The binder covers a patch of β-strands and loops on a lipocalin-like domain-containing protein from Xanthocytophaga, where exposed hydrophobic side chains lie among acidic ones. It is a helical minibinder of 76 residues that meets this surface mainly through helix 3, with help from helix 1.

Target sequence, possibly one domain of the protein: MKTLHIFRSLLACFMIGAALFSSCKKHDPDPKVDREKFLGSYELIETCGDLSLEVGLFIASGTAHNEIEIEDLYLPLTVIKATISGNTLTIPSQEVLDPFEEDGSFTISGNGTLNDNKLTIHYKVTFNDSSIDECTAIGNKQ

Starting binder sequence: MSEKEKFVEELKELLKEAEEDIENADEEDLGEVAEFALEEFNELMEKYADVVNSKNELAFFLRKLAKLIERKLKKQ

Computed backbone of the complex, before any changes:
């Protein structure tokens, strides 16, 4: 923060909006700690269009410290990569091979939150013919 | 070849059969066609009960059936 030299009676800066010199704080988010909260099994109700169905999910660690792998979202036997920041997950747009279609695939993207034990994921599936499924899955960690 | 891979292949065949049956059915018969497909799916799930999680596979199958029926109805 570029601050007020004016004030610099040997003092550090502000404040126009701030958190003070927490400039002494070395408070970086710890993506690995944030991610650990998400790991495990979930039981969710998934709604796509007018259809609501009970599903399970499993979330495992990904390669990077802020990455997770979501198993069985939308299709069984699939793995979707996502990133974690705080209590938020983000599913970057990615292509997924459909194990139940010859040479089929779809694109998925979305976001979600974890509040205590409750996971909410909103996501969109786009097919090759440009048709779209928009789905929301909500439920609790087991 | 694993049992799970065999399940995937058999489920693919069942889905193709259900799609054909739905495409060929009159609208008044779609309920019966869907019930038949679900009976076959349940038999498949019993056959592979040791290697599949029925909750997610059922959800997937029901969503596929609903889409096939919806597509059939829009062609009318």
């Amino acid at each position: 923060m570029k601050t007020l030299h004016i004030f610099r009676s040997l003092l550090a800066c502000f404040m126009i909006g701030a958190a003070l010199f927490s400039s002494c704080k070395k408070h970086d988010p710890d993506p690995k700690v944030d991610r650990e909260k998400f790991l495990g099994s979930y039981e969710l109700i998934e709604t796509c269009g007018d259809l609501s169905l009970e599903v399970g999910l499993f979330i495992a660690s990904g390669t990077a410290h802020n990455e997770i792998e979501i198993e069985d979202l939308y299709l069984p036997l699939t793995v979707i990569k996502a990133t974690i920041s705080g209590n938020t997950l983000t599913i970057p747009s990615q292509e997924v091979l459909d194990p139940f279609e010859e040479d089929g695939s779809f694109t998925i993207s979305g976001n979600g939150t974890l509040n205590d034990n409750k996971l909410t994921i909103h996501y969109k599936v786009t097919f090759n013919d440009s048709s779209i499924d928009e789905c929301t899955a909500i439920g609790n960690k087991q | 070849m694993s049992e799970k891979e065999k399940f995937v292949e058999e489920l693919k065949e069942l889905l193709k059969e259900a799609e054909e049956d739905i495409e060929n059915a009159d609208e008044e018969d779609l309920g019966e066609v869907a019930e038949f497909a679900l009976e076959e799916f349940n038999e498949l799930m019993e056959k592979y009960a040791d290697v599949v999680n029925s909750k997610n596979e059922l959800a997937f199958f029901l969503r596929k059936l609903a889409k096939l029926i919806e597509r059939k109805l829009k062609k009318q």

All structures, and all verdicts on whether binding rises, falls or holds, come from computation rather than measurement. Each step is compared with the parent, the best design so far, and its substitutions are dropped unless the variant becomes the new parent. Substitutions are always in the binder.

## Step 1: F60Y + R63W

Binder Phe60, on helix 3, rests against target Leu75, Pro76 and Phe100. Arg63 forms a salt bridge with target Glu46, touches Cys48 and Leu51, and hydrogen-bonds to the Tyr74 backbone. The pair is strongly disfavored by the calculation. No reliable complex emerges, so new contacts cannot be assigned. Tryptophan cannot form the salt bridge, a plausible cost, though the tyrosine may also contribute.

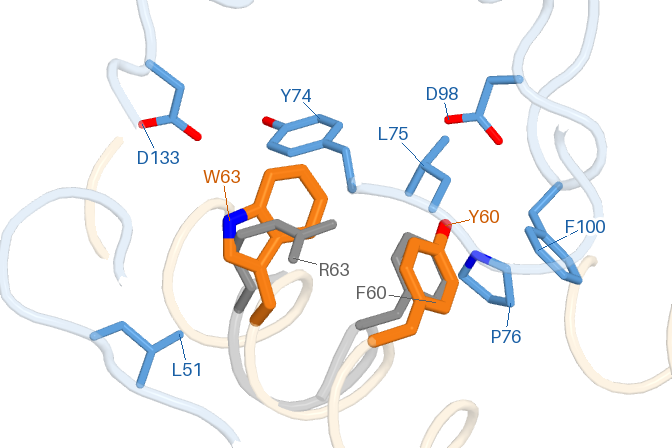
F60Y + R63W near target Leu51, Tyr74, Leu75, Pro76 and Phe100, with old side chains gray, new ones orange and target residues blue. Only one of the repeated predictions is pictured each time, with dashes for its possible hydrogen bonds; the text follows the consensus of the predictions, so the two can differ.

## Step 2: K55R + L62S

On helix 3, Lys55 pairs with target Glu43 and Glu54 and touches Val55, while Leu62 lies against target Leu53. The variant is predicted to bind worse. Arg55 keeps the Glu43 salt bridge but not the one to Glu54, and Ser62 only grazes target Leu51 and Leu53. Thinner hydrophobic cover and the lost ion pair could both matter.

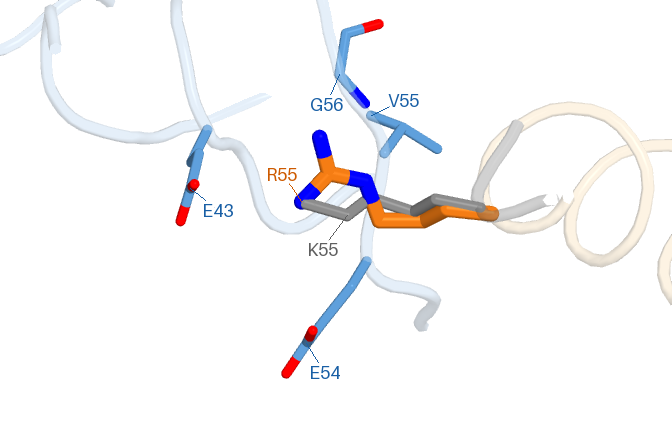
K55R beside target Glu43, Glu54, Val55 and Gly56.

## Step 3: A59R + L62K

Binder Ala59 and Leu62, a turn apart on helix 3, both contact target Leu53. The result is a large predicted loss, with no dependable binding geometry. Although the target is acidic, this spot is hydrophobic and probably suits long, charged side chains poorly.

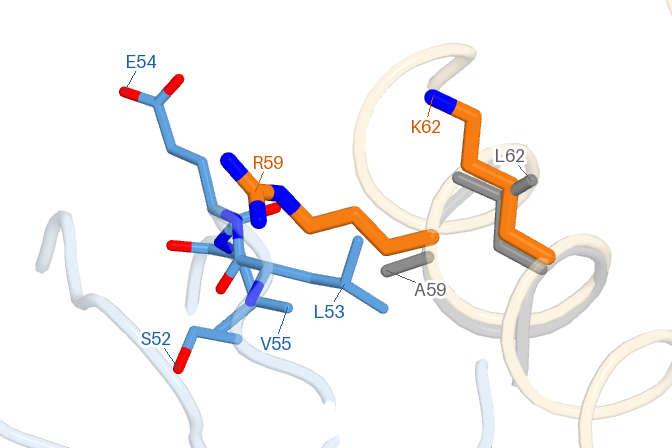
A59R + L62K near target Leu53, Glu54 and Val55, with the variant superimposed on the parent's pose.

## Step 4: A59V + L62E

The same two binder residues over target Leu53 now become valine and glutamate. This variant is expected to be a much weaker binder, and its placement is uncertain. Branched valine may crowd the space that alanine fills, or glutamate may be costly beside a leucine on an already negative surface.

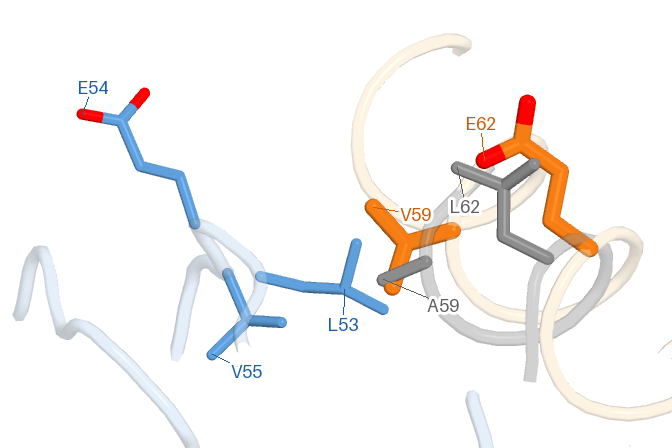
A59V + L62E near target Leu53, Glu54 and Val55.

## Step 5: F60R + L62I

Phe60 occupies the patch formed by target Leu75, Pro76 and Phe100, and Leu62 meets target Leu53. The substitutions are predicted to diminish binding sharply, leaving no trustworthy model of the complex. A charge in that nonpolar patch seems a likelier cause than the conservative exchange of leucine for isoleucine.

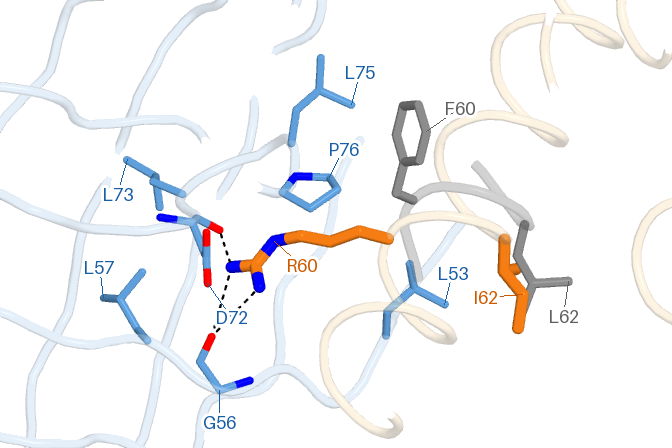
F60R + L62I with target Leu53, Asp72, Leu75 and Pro76.

## Step 6: A59L + R63K

Ala59 sits against target Leu53, and Arg63 engages target Glu46, Cys48, Leu51 and Tyr74. The calculation strongly disfavors the variant and cannot dock it with confidence. Lysine preserves the charge, so suspicion falls on the added bulk of leucine. Every enlargement of Ala59 so far has accompanied a large predicted loss, though always with a second substitution.

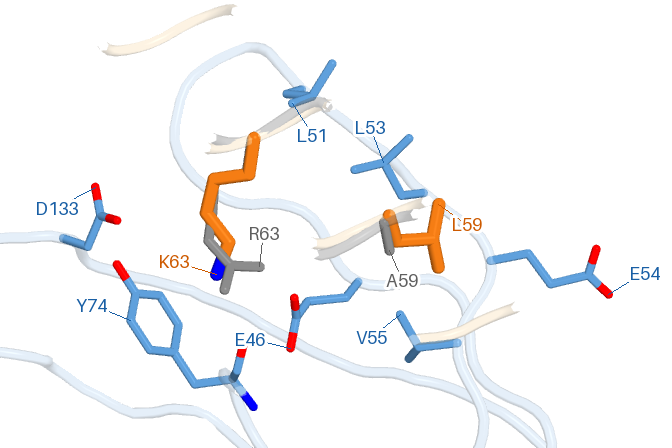
A59L + R63K near target Glu46, Leu51, Leu53 and Tyr74, with the variant overlaid on the parent's pose.

## Step 7: N56D + L62I

Asn56, on helix 3, touches target Val55 and hydrogen-bonds to the Gly56 backbone, while Leu62 contacts target Leu53. A weaker binder is expected. Ile62 still reaches Leu53, and Asp56 keeps the hydrogen bond, but it loses Val55 and brings a negative charge close to target Asp72. Repulsion there is the likely explanation.

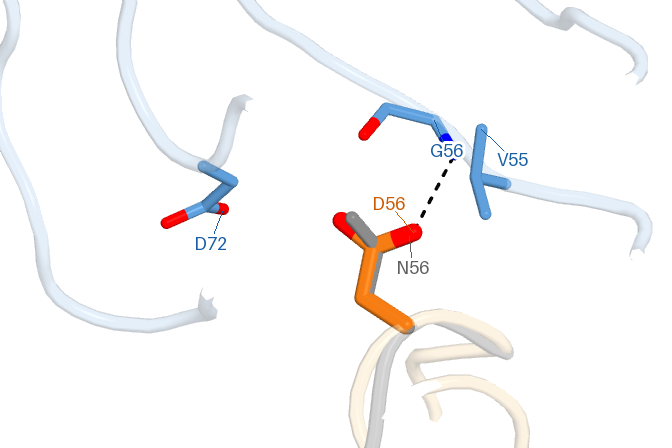
N56D beside target Val55, Gly56 and Asp72.

## Step 8: E57L + R63E

Glu57, on helix 3, leans on target Pro76, and Arg63 supplies the salt bridge to target Glu46. The predicted loss is large, and no convincing complex forms. Reversing the charge at position 63 would turn attraction into repulsion, which probably outweighs anything leucine offers near the proline.

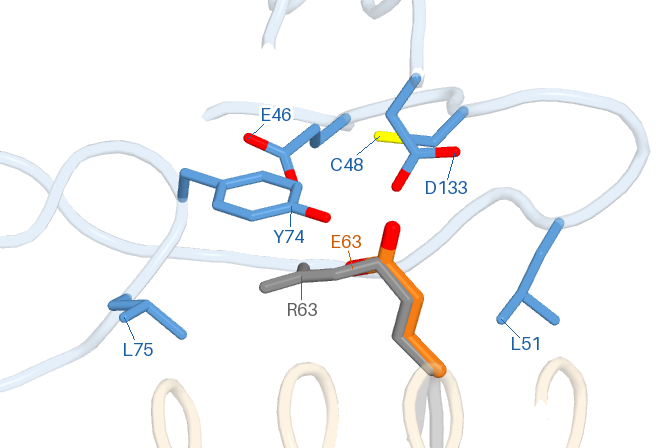
R63E near target Glu46, Cys48, Leu51 and Tyr74, with the variant placed in the parent's pose.

## Step 9: F60M + L62I

Phe60 contacts target Leu75, Pro76 and Phe100, and Leu62 contacts target Leu53. The pair is predicted to boost binding, and the variant becomes the parent. Met60 keeps the phenylalanine's partners, Ile62 reaches target Leu51 as well as Leu53, and binder Lys64 gains a salt bridge to target Asp98. Flexible methionine may let the helix settle more closely. L62I also appeared in steps 5 and 7, which suggests that their other substitutions were the liabilities, but its own share of this gain is unknown.

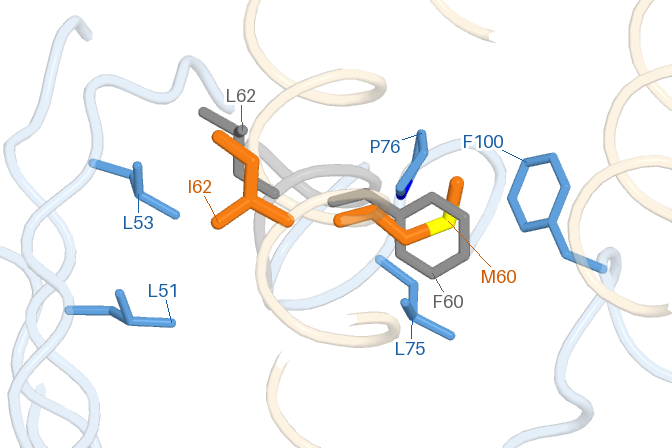
F60M + L62I against target Leu51, Leu53, Leu75, Pro76 and Phe100.

## Step 10: E57Q + R71I

Binder Glu57 touches target Pro76, whereas Arg71, farther along helix 3, has no persistent partner on the target. The variant is disfavored by the calculation. Gln57 still touches Pro76 and Ile71 makes no lasting contact, so the contacts leave this result unexplained.

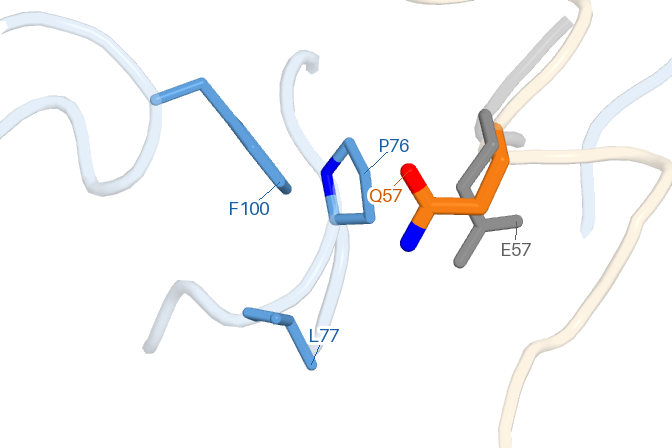
E57Q near target Pro76, Leu77 and Phe100.

## Step 11: M60I + I62M

The parent's Met60 lies against target Leu75, Pro76 and Phe100, and its Ile62 against target Leu51 and Leu53. With the two exchanged, the design is predicted to bind far worse and has no well-defined pose. Composition is unchanged, so shape apparently matters as well as hydrophobicity. The shorter, β-branched isoleucine may fit position 60 poorly, though either substitution could be responsible.

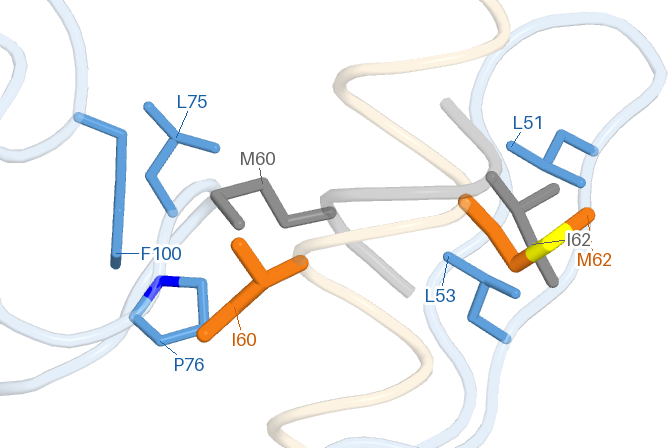
M60I + I62M near target Leu51, Leu53, Leu75, Pro76 and Phe100.

## Step 12: R63K + K67R

In the parent, Arg63 pairs with target Glu46 and hydrogen-bonds to the Tyr74 backbone. Lys67, a turn along helix 3, touches target Phe127 and pairs with Asp133. The calculation favors this exchange, which becomes the new parent.

Lys63 retains the salt bridge and hydrogen bond and also lies against target Leu53. Arg67 stays on Phe127 but trades the Asp133 salt bridge for a hydrogen bond to Ser131, while binder Asn56 loses a hydrogen bond that it made in the parent to the target's Asp72 backbone. Both positions remain positive, so a better fit may underlie the gain. The tolerance of Lys63 here points further toward A59L as the difficulty in step 6.

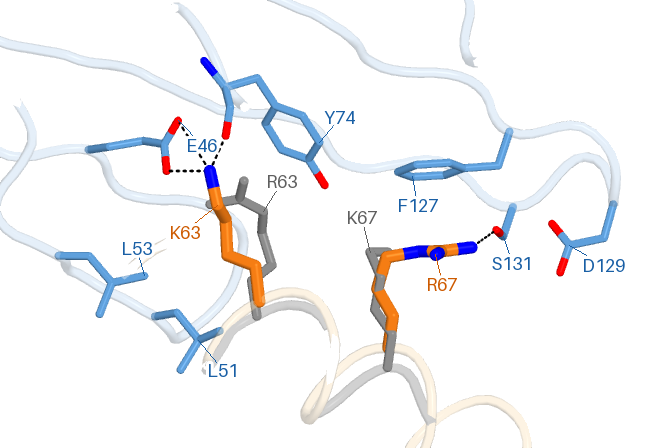
R63K + K67R with target Glu46, Leu53, Tyr74, Phe127 and Ser131.

## Step 13: K12R + D29E

Lys12, on helix 1, touches target Phe100 and forms a salt bridge with Glu102. Asp29, on helix 2, has no regular target contact. Predicted binding is essentially unchanged, and the parent is kept. Arg12 stays against Phe100 and replaces the salt bridge with a hydrogen bond to the target's Pro99 backbone, perhaps an even trade. Glu29 likewise finds no stable partner.

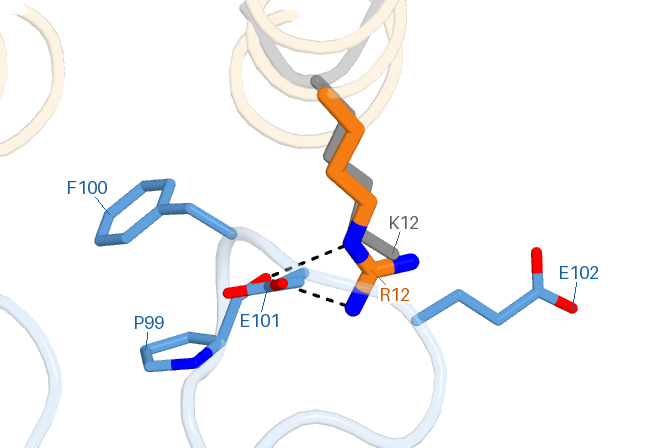
K12R beside target Pro99, Phe100, Glu101 and Glu102.

## Step 14: L15A + R67N

Leu15, on helix 1, just brushes target Phe100, and Arg67 engages target Phe127 and Ser131. The pair is predicted to diminish binding greatly. Ala15 loses touch with the target, Asn67 only skims target Tyr74 and Asp133, and binder Glu19 ends up near the like charge of target Glu101. Lost reach and charge at position 67 may be responsible, or the smaller alanine may loosen the binder's helices.

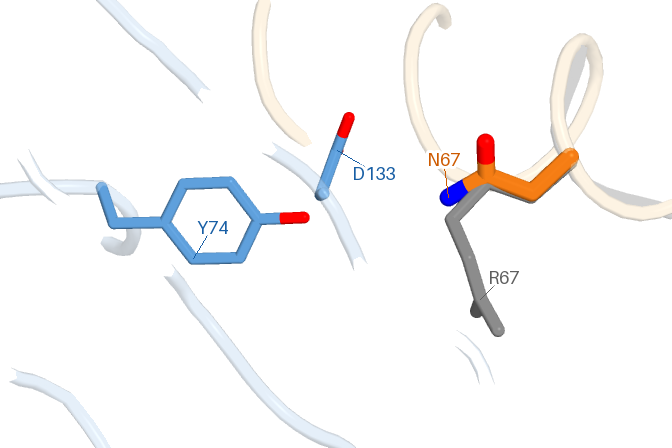
R67N near target Tyr74 and Asp133, with the parent superimposed on the new pose.

## Step 15: K55H + M60Y

Lys55 pairs with target Glu43 and touches Glu54 and Val55, while Met60 contacts target Leu75, Pro76 and Phe100. The outcome is a predicted loss. Of the lysine's partners, His55 retains only Glu54. Tyr60 keeps the hydrophobic contacts and hydrogen-bonds to target Asp98, but binder Lys64 loses its salt bridge to that residue. Although binder Asn56 regains its hydrogen bond to the target's Asp72 backbone, the new hydrogen bonds apparently do not repay the lost ion pairs.

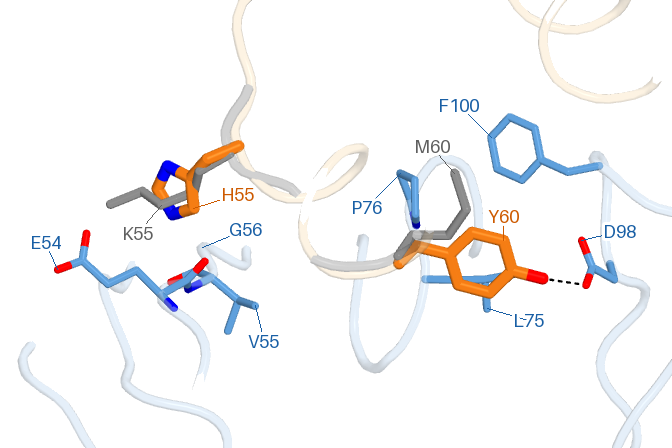
K55H + M60Y with target Glu54, Val55, Leu75, Pro76, Asp98 and Phe100.

## Step 16: K64Y + R67F

Lys64, on helix 3, forms salt bridges with target Asp98 and Glu101, and Arg67 contacts target Phe127 and Ser131. A much weaker binder is expected. Neither aromatic residue holds a contact, and the binder shifts, separating its Val8, Lys55 and Met60 from target Phe100, Val55 and Leu75, respectively. The positive charges probably help to keep the helix seated on this acidic surface.

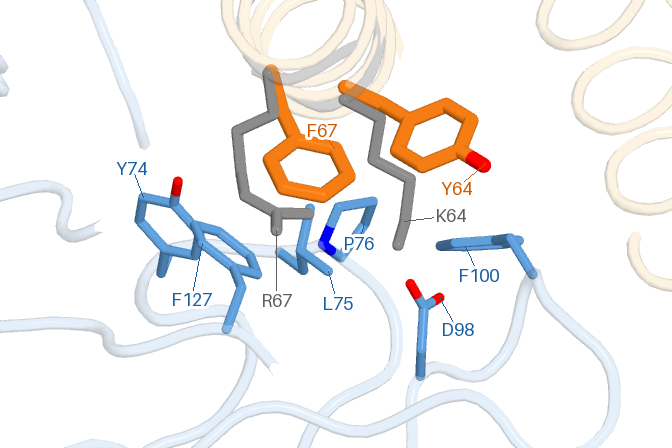
K64Y + R67F near target Tyr74, Asp98, Phe100 and Phe127, with the parent overlaid on the new pose.

## Step 17: K4Q + K63Y

Lys4, on helix 1, makes only glancing contact with target Leu77, whereas Lys63 engages target Glu46, Leu53 and Tyr74. The variant is predicted to bind worse. Gln4 remains marginal. Tyr63 contacts target Cys48, Leu51 and Leu53 and hydrogen-bonds to the Glu46 backbone, but gives up the salt bridge and the bond to Tyr74. Binder Ile62 loses target Leu51, while Arg71 gains a salt bridge to target Asp129. The ring seems an inadequate substitute for the lysine's polar interactions.

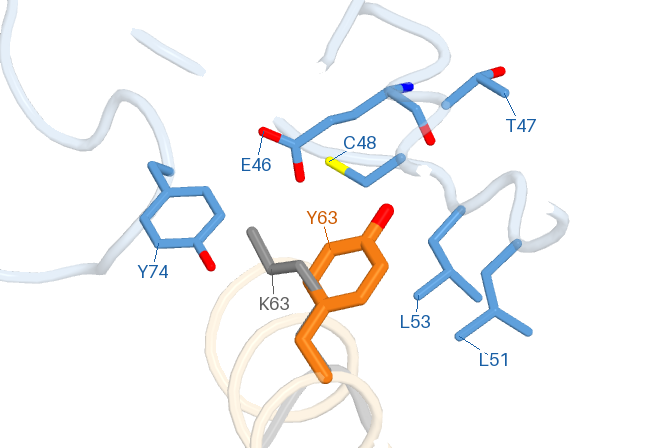
K63Y among target Glu46, Cys48, Leu51, Leu53 and Tyr74.

## Step 18: K55R + R67Y

Lys55 contacts target Glu43, Glu54 and Val55, and Arg67 contacts target Phe127 and Ser131. These substitutions are disfavored by the calculation. Arg55 reproduces the lysine's contacts, while Tyr67 stays on Phe127 and hydrogen-bonds to target Asp129 instead of Ser131. Losing the charge at position 67 may be the cost, although K55R also accompanied the predicted loss in step 2.

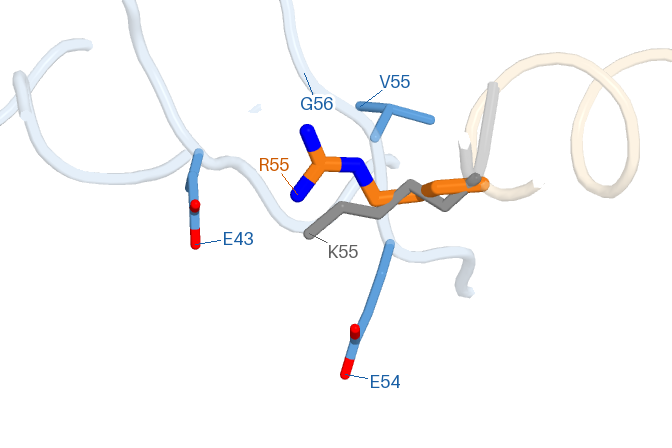
K55R with target Glu43, Glu54, Val55 and Gly56.

## Step 19: L11M + K55F

Leu11, on helix 1, rests against target Phe100, and Lys55 pairs with target Glu43 while touching Glu54 and Val55. The pair is predicted to diminish binding. Met11 keeps its contact, but Phe55 holds only Glu54 and the binder moves on the surface. As with histidine at this position, the missing salt bridge is a plausible cause.

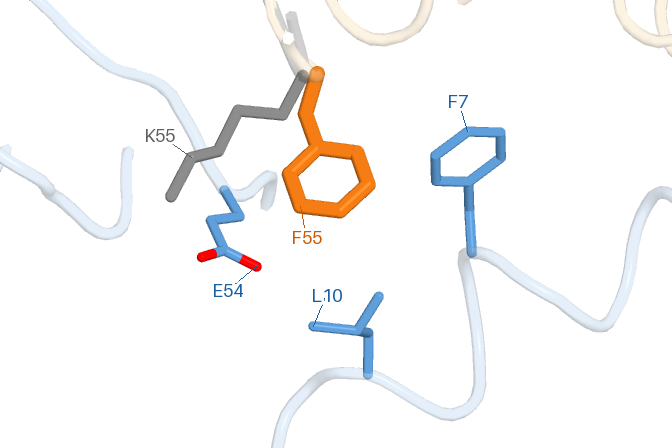
K55F near target Phe7, Leu10 and Glu54, with the parent placed on the new pose.

## The final design and the target's preferences

The best design is the parent from step 12, carrying F60M + L62I + R63K + K67R. It is predicted to bind far better than the starting design, and its interface is modelled with confidence.

Final binder sequence: MSEKEKFVEELKELLKEAEEDIENADEEDLGEVAEFALEEFNELMEKYADVVNSKNELAMFIKKLARLIERKLKKQ

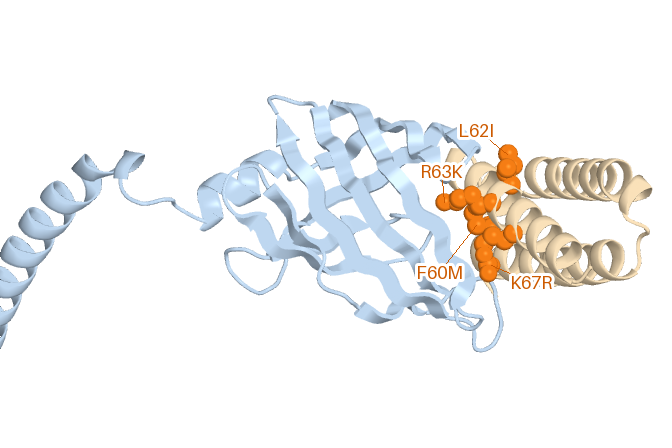
The final complex, with the target pale blue, the binder pale orange and the side chains that differ from the start as orange spheres.

Substitutions came in pairs, so preferences at single positions are inferences. The predictions favor a closely fitted hydrophobic center: methionine at binder position 60 against target Leu75, Pro76 and Phe100, isoleucine at 62 over Leu51 and Leu53, and a small alanine at 59 against Leu53. Binder Val8, Leu11 and Lys12 add cover over target Phe100.

Around this center, they favor long, positive side chains: binder Lys55 for target Glu43, Lys63 for Glu46 and the Tyr74 backbone, Lys64 for Asp98 and Glu101, and Arg67 for Phe127 and Ser131. Position 12 appears to accept lysine or arginine, and neutral Asn56 suits the target's Gly56 backbone.

The calculations argue against enlarging position 59, putting charge at 60 or 62, exchanging the methionine and isoleucine, placing acids at 56 or 63, and replacing the positive residues at 55, 63, 64 or 67 with aromatic or neutral ones.